Interviewer: The target is 26S proteasome non-ATPase regulatory subunit 8 like protein A, from Mesangiospermae: MDPKLTEVSQLFQRFKTAFLRSDFDTCTTFLSQLKVSLTQFRSLPPLFEDTPNAIRELNLARDIYEHAVVLSVKTEDQDAFERDFFQLKPYYTDAG

The starting antibody Fv, with heavy (HC) and light (LC) chains each numbered sequentially, is: VH: QVQLQESGAGLVKPSETLSLTCGVAGGSISGYFWSWIRQPPGKGLEWIGEIKSSDNTNYNPSLKSRVTISVDTSKSQFSLKLSSVTAADTAVYYCARERDNPLEGGELEYWGQGTLVTVSS VL: DIQMTQSPSILSASVGDRVTITCRASQSIFIDLAWYQQKPGKAPTLVIYDAKILQSGVPSRFSGTESGTEFTLTISSLQPDDFATYYCQQYGGLLFTFGQGTKLEIK

The two are predicted to dock like this:
């Protein structure tokens, strides 16, 4: 398994555990770290480069942003909702 | 170092409410999940529930209808109320806190010494 | 609910033996499993967290493994101080659950 993909996946598991516990402040902290870590993946929008792990990277990133949008609704954060939804849209429109 | 101490009545009559307080010293009460765990004499451990804030509690479904956990940050305390007790609620009750790193899961690093609560007429 | 099945219930062993205690989760809990040691009349103490990481101050003869939903605690050379009851605990779901416990008795 690619070390970068493993690291992001593990961090996302911690996010999901906090999300289940309704610990949204901790979720916000994890999300910030996740977004930084996602910049390592060149397969993601807008680059869409063909990498050995492109499918896994795209699926993981989409799942992360889907949770981010739900988190923004739970925290009633309109600005986060707009930003995260904007980031999420390419995964549906461009991936087909 | 975080230290936890349970206090409350050691004898409770059937049908009444068991009430315990956990005092927290040597650390902040805010920002962590705090748990109650019980152990009937000679038996295993049962997680009762946890609290981080008044709006964030999670209870064992088997006890949820009878349990209230609350936190008082000004007193550095959190508490357990268990209503309508029976002899089956006789146990040693422990309070506990998750590990220092809030990015970790729900493993319990700090435990109180435990207090025996007996339900008897 | 995630059930934790711990085995054996009682384990008799001699000083110096290698002993292994097993917990099996009813569904995936990733690595979110802890092991506790409890001596008579005392509160449990954390031995291992995240399946394999030794808690500070725990002797290196203790180790943990995970494989899918099966988790083990191993003591490589049993010491008299290791006589106790051991519990696993999962924290991979919303409801935390403990195994039934293993009483480790000195033969």

Designer: Every structure and outcome here is computed rather than measured.

Interviewer: HC Gly106 grazes target Arg21. With HC G106P, would you expect a stronger or weaker binder?

Designer: Stronger, by prediction, so it becomes the current lead. Proline also only grazes Arg21, so any benefit may come from stiffening the loop.

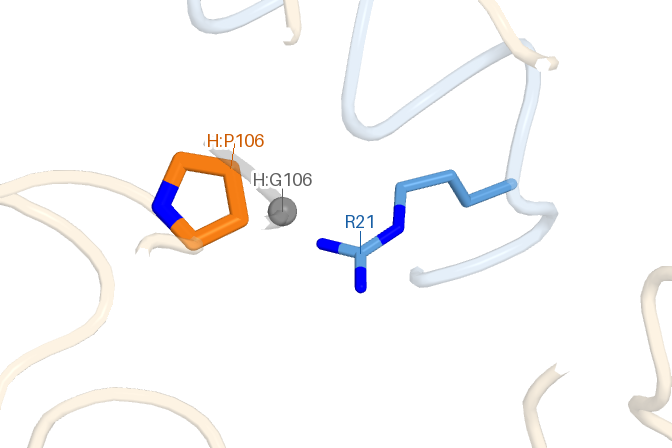
HC G106P beside target Arg21, with the old side chain gray, the new one orange and the target blue. Only one of the repeated predictions is pictured each time, with dashes for its possible hydrogen bonds; the description keeps to bonds found in a majority of the models.

Interviewer: HC Phe33 rests against target Arg21 and Asp23, HC Asn56 hydrogen-bonds to the backbone of target Arg21 and Ser22, and HC Asn58 brushes Arg21. Should HC F33E, N56I and N58D together be avoided?

Designer: Yes, predicted binding drops sharply, and no reliable pose emerges. Losing aromatic packing and a hydrogen-bonding amide could both matter.

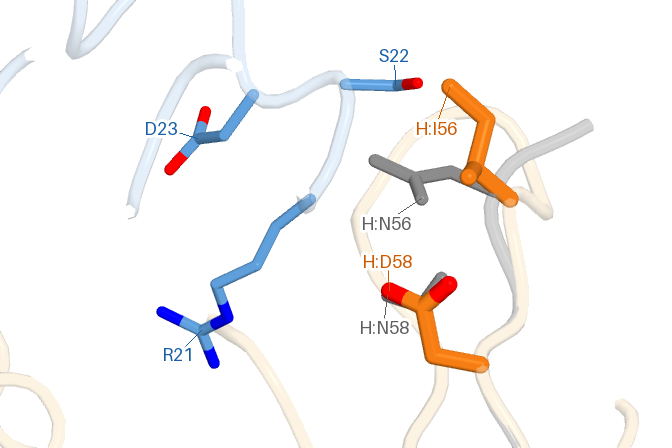
HC N56I and N58D, laid onto the earlier pose, with target Arg21, Ser22 and Asp23.

Interviewer: LC Leu94 lies against target Arg21. Briefly, how does LC L94K change binding?

Designer: It leaves predicted binding as is, and the lead stands. Lysine contacts target Leu20 instead, perhaps an even trade.

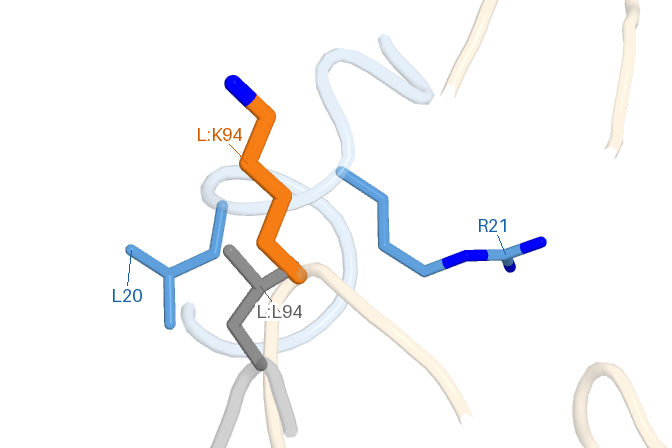
LC L94K with target Leu20 and Arg21.

Interviewer: HC Asn101 has no lasting target contact. Is the HC N101D design a stronger binder?

Designer: No, it is predicted to bind about as well and is not kept. Aspartate finds no partner either.

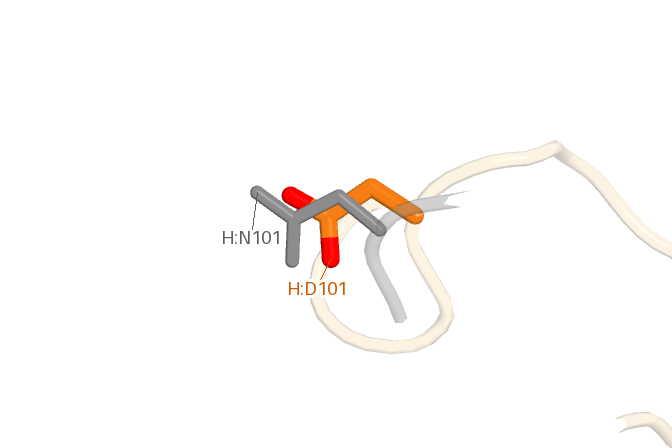
HC N101D, with no target residue close enough to draw.

Interviewer: HC Ser53 is off the interface, HC Pro106 skims target Arg21, and LC Phe30 leans on target Gln10 and Gln13. Would HC S53N and P106G with LC F30G bind more strongly or weakly?

Designer: Neither; the prediction is comparable, so the lead keeps its proline. HC Asn53 contacts nothing, HC Gly106 still skims Arg21, and LC Gly30 loses the ring's contacts. The ring may be dispensable, though combined edits can mask one another.

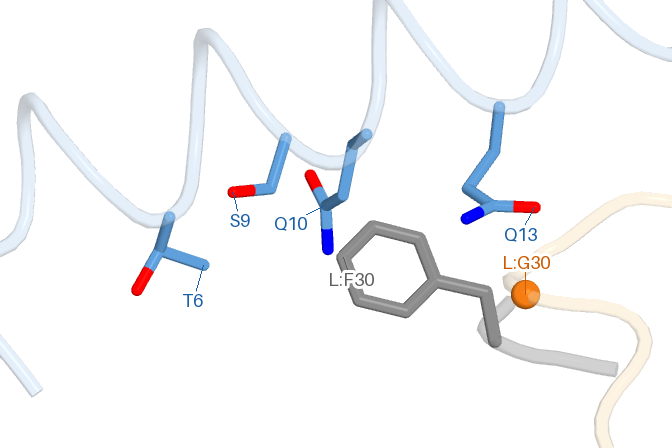
LC F30G with target Thr6, Ser9, Gln10 and Gln13.

Interviewer: HC Glu104 makes a backbone hydrogen bond with target Arg14, while LC Leu95 has no steady contact. Should HC E104R with LC L95P be avoided?

Designer: No, the pair boosts predicted binding and joins the current lead. HC Arg104 only brushes target Arg14 and Phe30, and LC Pro95 stays clear. HC Leu103 shifts from target Thr29 and Phe30 to Arg14, and HC Pro106 settles against target Thr17. Repacking may explain the gain, despite HC Arg99 nearing the similarly charged Arg14.

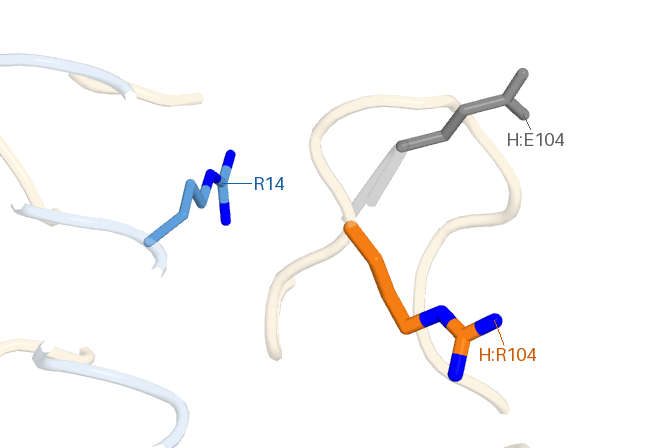
HC E104R with target Arg14.

Interviewer: LC Lys52 does not engage the target. What does LC K52S do to binding?

Designer: Modelled binding is essentially unchanged, so lysine stays. Serine makes no contact either, although HC Asn56 picks up a hydrogen bond to the backbone of target Arg21.

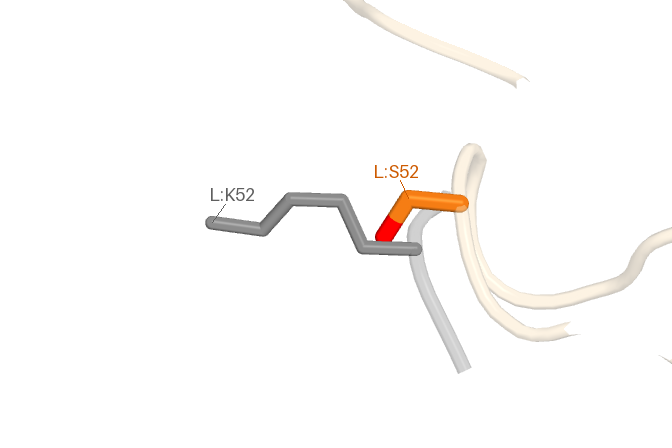
LC K52S, with no target residue near enough to show.

Interviewer: HC Glu98 forms a salt bridge with target Arg21, and LC Asp50 with target Arg14. Does HC E98Q with LC D50Y make a stronger binder?

Designer: No, it is predicted to be weaker. HC Gln98 scarcely reaches Arg21, LC Tyr50 rests on Arg14, and HC Glu107 also loses its bridge to Arg14. These arginines probably favor acidic partners, but neither edit can be blamed alone.

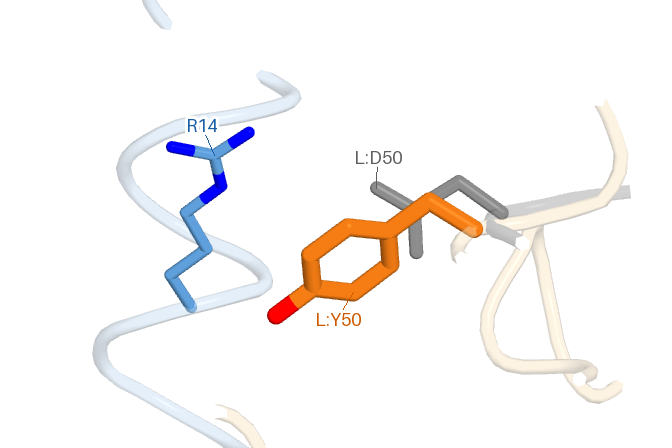
LC D50Y with target Arg14.

Interviewer: HC Arg99 sits near target Arg14, HC Arg104 grazes target Arg14 and Phe30, and LC Asp32 hydrogen-bonds to target Gln13. With HC R99K and R104Y plus LC D32G, is binding stronger or weaker?

Designer: Neither, as computed, and the lead holds. HC Lys99 avoids the like-charge encounter, while HC Tyr104 and LC Gly32 make backbone hydrogen bonds with Arg14 and Gln13 respectively. These may compensate for the lost aspartate.

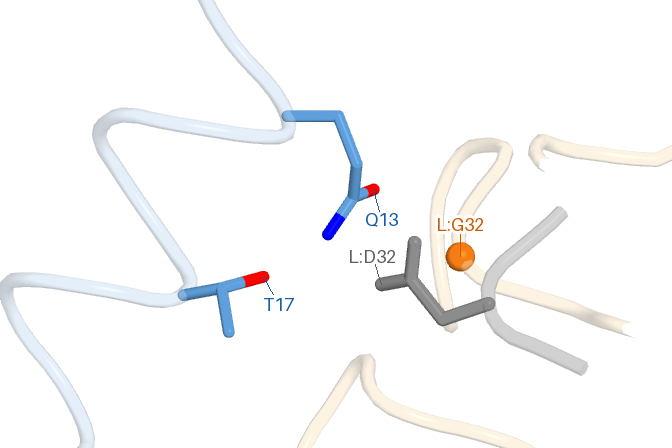
LC D32G with target Gln13 and Thr17.

Interviewer: HC Glu50 forms a salt bridge with target Arg21, and HC Arg104 has those same glancing contacts. Should HC E50D with R104G be avoided?

Designer: Yes, expected binding drops. HC Asp50 keeps the bridge, and HC Gly104 loses contact. The shorter acid may fit less well, or glycine may loosen the loop.

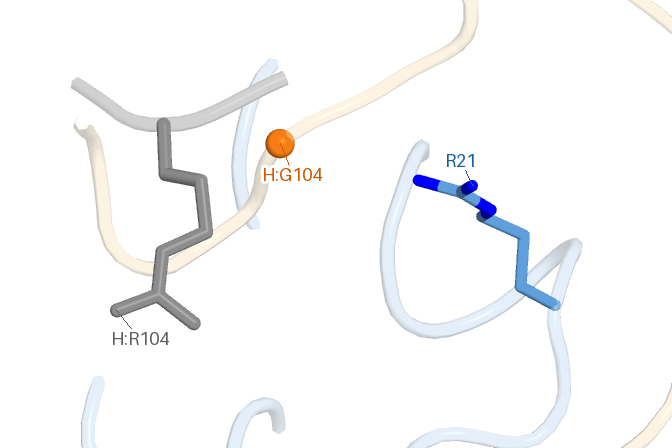
HC R104G with target Arg21, the old binder laid onto the new pose.

Interviewer: HC Pro106 rests on target Thr17, HC Glu107 pairs with target Arg14, and LC Pro95 has no target partner. How do HC P106G and E107P with LC P95L change binding?

Designer: They severely erode predicted binding, leaving no trustworthy pose. Removing a salt bridge while rearranging prolines may disrupt the binding loops.

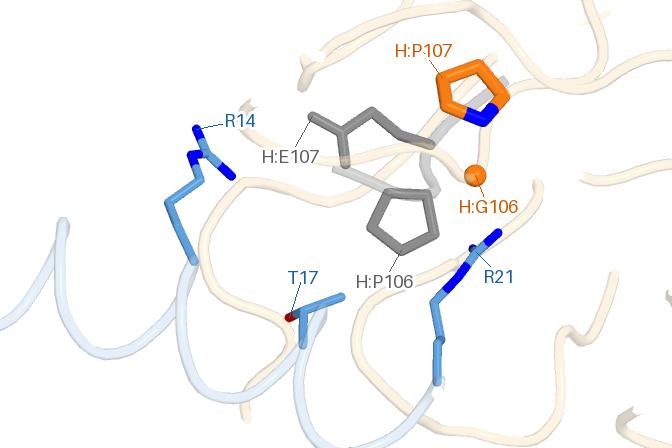
HC P106G and E107P with target Arg14, Thr17 and Arg21.

Interviewer: HC Ser54 and Pro102 lack steady contacts, and HC Glu107 bridges to target Arg14. Is the design with HC S54R, P102L and E107Y stronger?

Designer: Yes, it is predicted to be stronger and becomes the current lead. HC Arg54 and Tyr107 make no lasting contact, and HC Leu102 just reaches target Arg14 and Phe30. However, HC Leu103 returns from Arg14 to target Phe30, and HC Pro106 now presses on target Arg21. Better packing may outweigh the lost bridge, though no single edit can take credit.

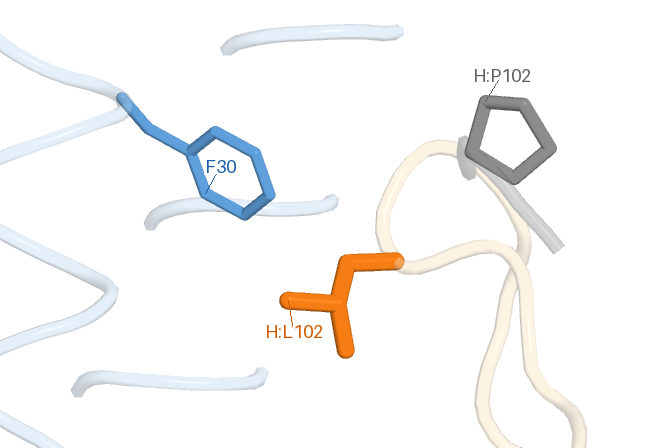
HC P102L with target Phe30, the old binder laid onto the new pose.

Interviewer: LC Phe30 lies along target Ser9, Gln10 and Gln13. Would you call LC F30Y stronger or weaker?

Designer: Neither; predicted binding is similar, so phenylalanine stays. Tyrosine keeps only the Gln13 contact, again suggesting a tolerant position.

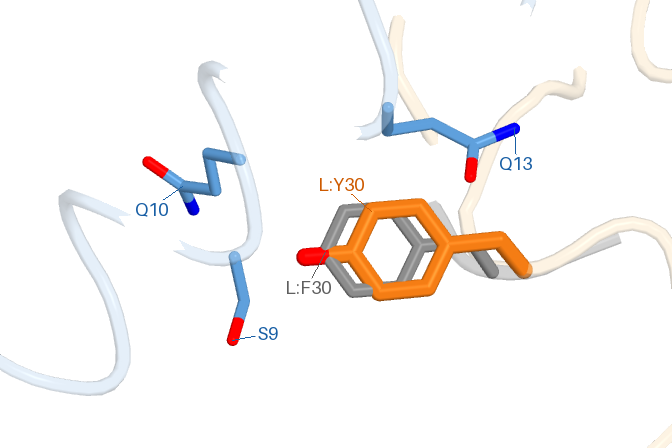
LC F30Y with target Ser9, Gln10 and Gln13.

Interviewer: HC Gly105 skims target Arg14, HC Pro106 contacts target Thr17 and Arg21, and LC Asp32 bonds with target Gln13 and Arg14. Should HC G105D and P106A with LC D32E be avoided?

Designer: Yes, modelled binding falls steeply. HC Asp105 gains a salt bridge to Arg14, but HC Ala106 and LC Glu32 make only faint contacts. One new bridge apparently cannot replace the lost packing and polar bonds, and losing glycine might strain the loop.

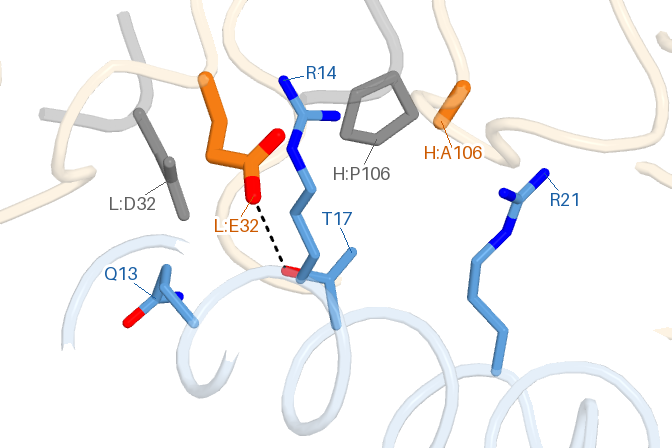
LC D32E and HC P106A with target Gln13, Arg14, Thr17 and Arg21.

Interviewer: HC Asn56 hydrogen-bonds to the backbone of target Arg21 and Ser22, and HC Arg99 now sits near Arg21. How do HC N56W and R99W affect binding?

Designer: They greatly weaken it in the prediction, with no dependable pose. Two bulky rings may crowd the site, and the asparagine's bonds are presumably lost.

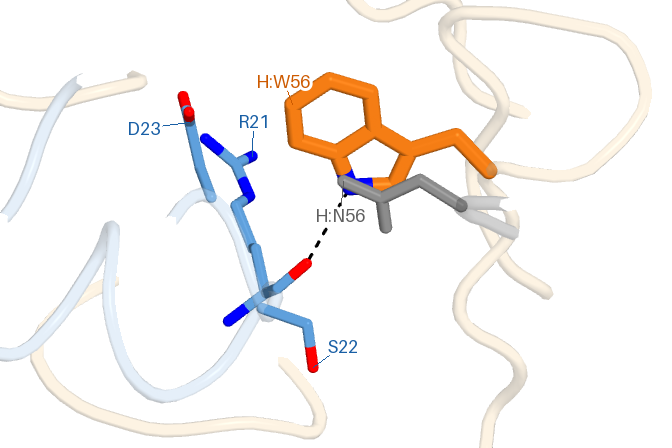
HC N56W with target Arg21, Ser22 and Asp23.

Interviewer: HC Arg99 puts its positive charge beside target Arg21. Is HC R99M alone a stronger binder?

Designer: No, it is predicted to be weaker. Methionine removes the like-charge pairing and makes no steady contact, so the contacts do not explain the loss.

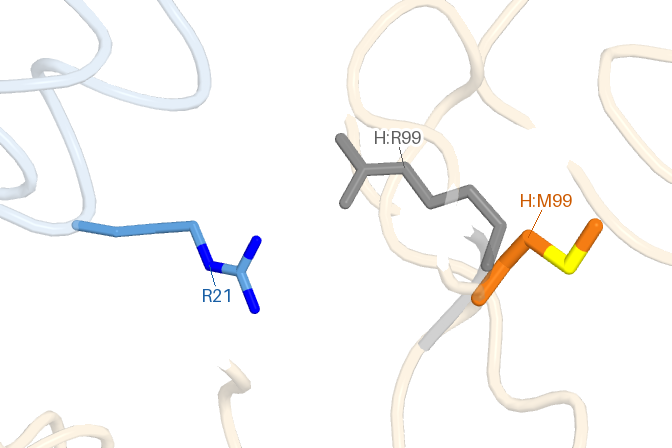
HC R99M with target Arg21.

Interviewer: Which design is best overall?

Designer: The one carrying HC S54R, P102L, E104R, G106P and E107Y with LC L95P. It is predicted to bind far better than the start, with moderate confidence in its interface: VH: QVQLQESGAGLVKPSETLSLTCGVAGGSISGYFWSWIRQPPGKGLEWIGEIKSRDNTNYNPSLKSRVTISVDTSKSQFSLKLSSVTAADTAVYYCARERDNLLRGPYLEYWGQGTLVTVSS VL: DIQMTQSPSILSASVGDRVTITCRASQSIFIDLAWYQQKPGKAPTLVIYDAKILQSGVPSRFSGTESGTEFTLTISSLQPDDFATYYCQQYGGLPFTFGQGTKLEIK

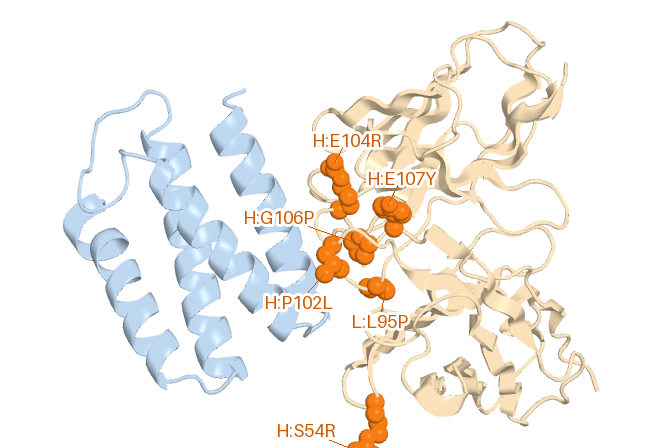
The final complex, with the target pale blue, the binder pale orange and side chains changed from the start as orange spheres.

Interviewer: What does this target want from a binder?

Designer: The predictions favor acids facing its arginines: HC Glu50 and Glu98 at target Arg21, and LC Asp32 at target Arg14 and Gln13. They also favor the aromatic HC Phe33 and LC Phe96 against Arg21, positive HC Lys52 at target Asp23, and the small amide of HC Asn56 on the neighboring backbone. Nonpolar packing comes from HC Leu103 on target Phe30, HC Pro106 on target Thr17 and Arg21, and LC Leu94 on target Leu20.

LC positions 30 and 94 tolerate some change. The predictions disfavor methionine at HC 99, as well as combinations that put hydrophobic bulk at HC 56, shorten HC Glu50, or neutralize HC Glu98 and LC Asp50, though those combinations leave each edit's share uncertain.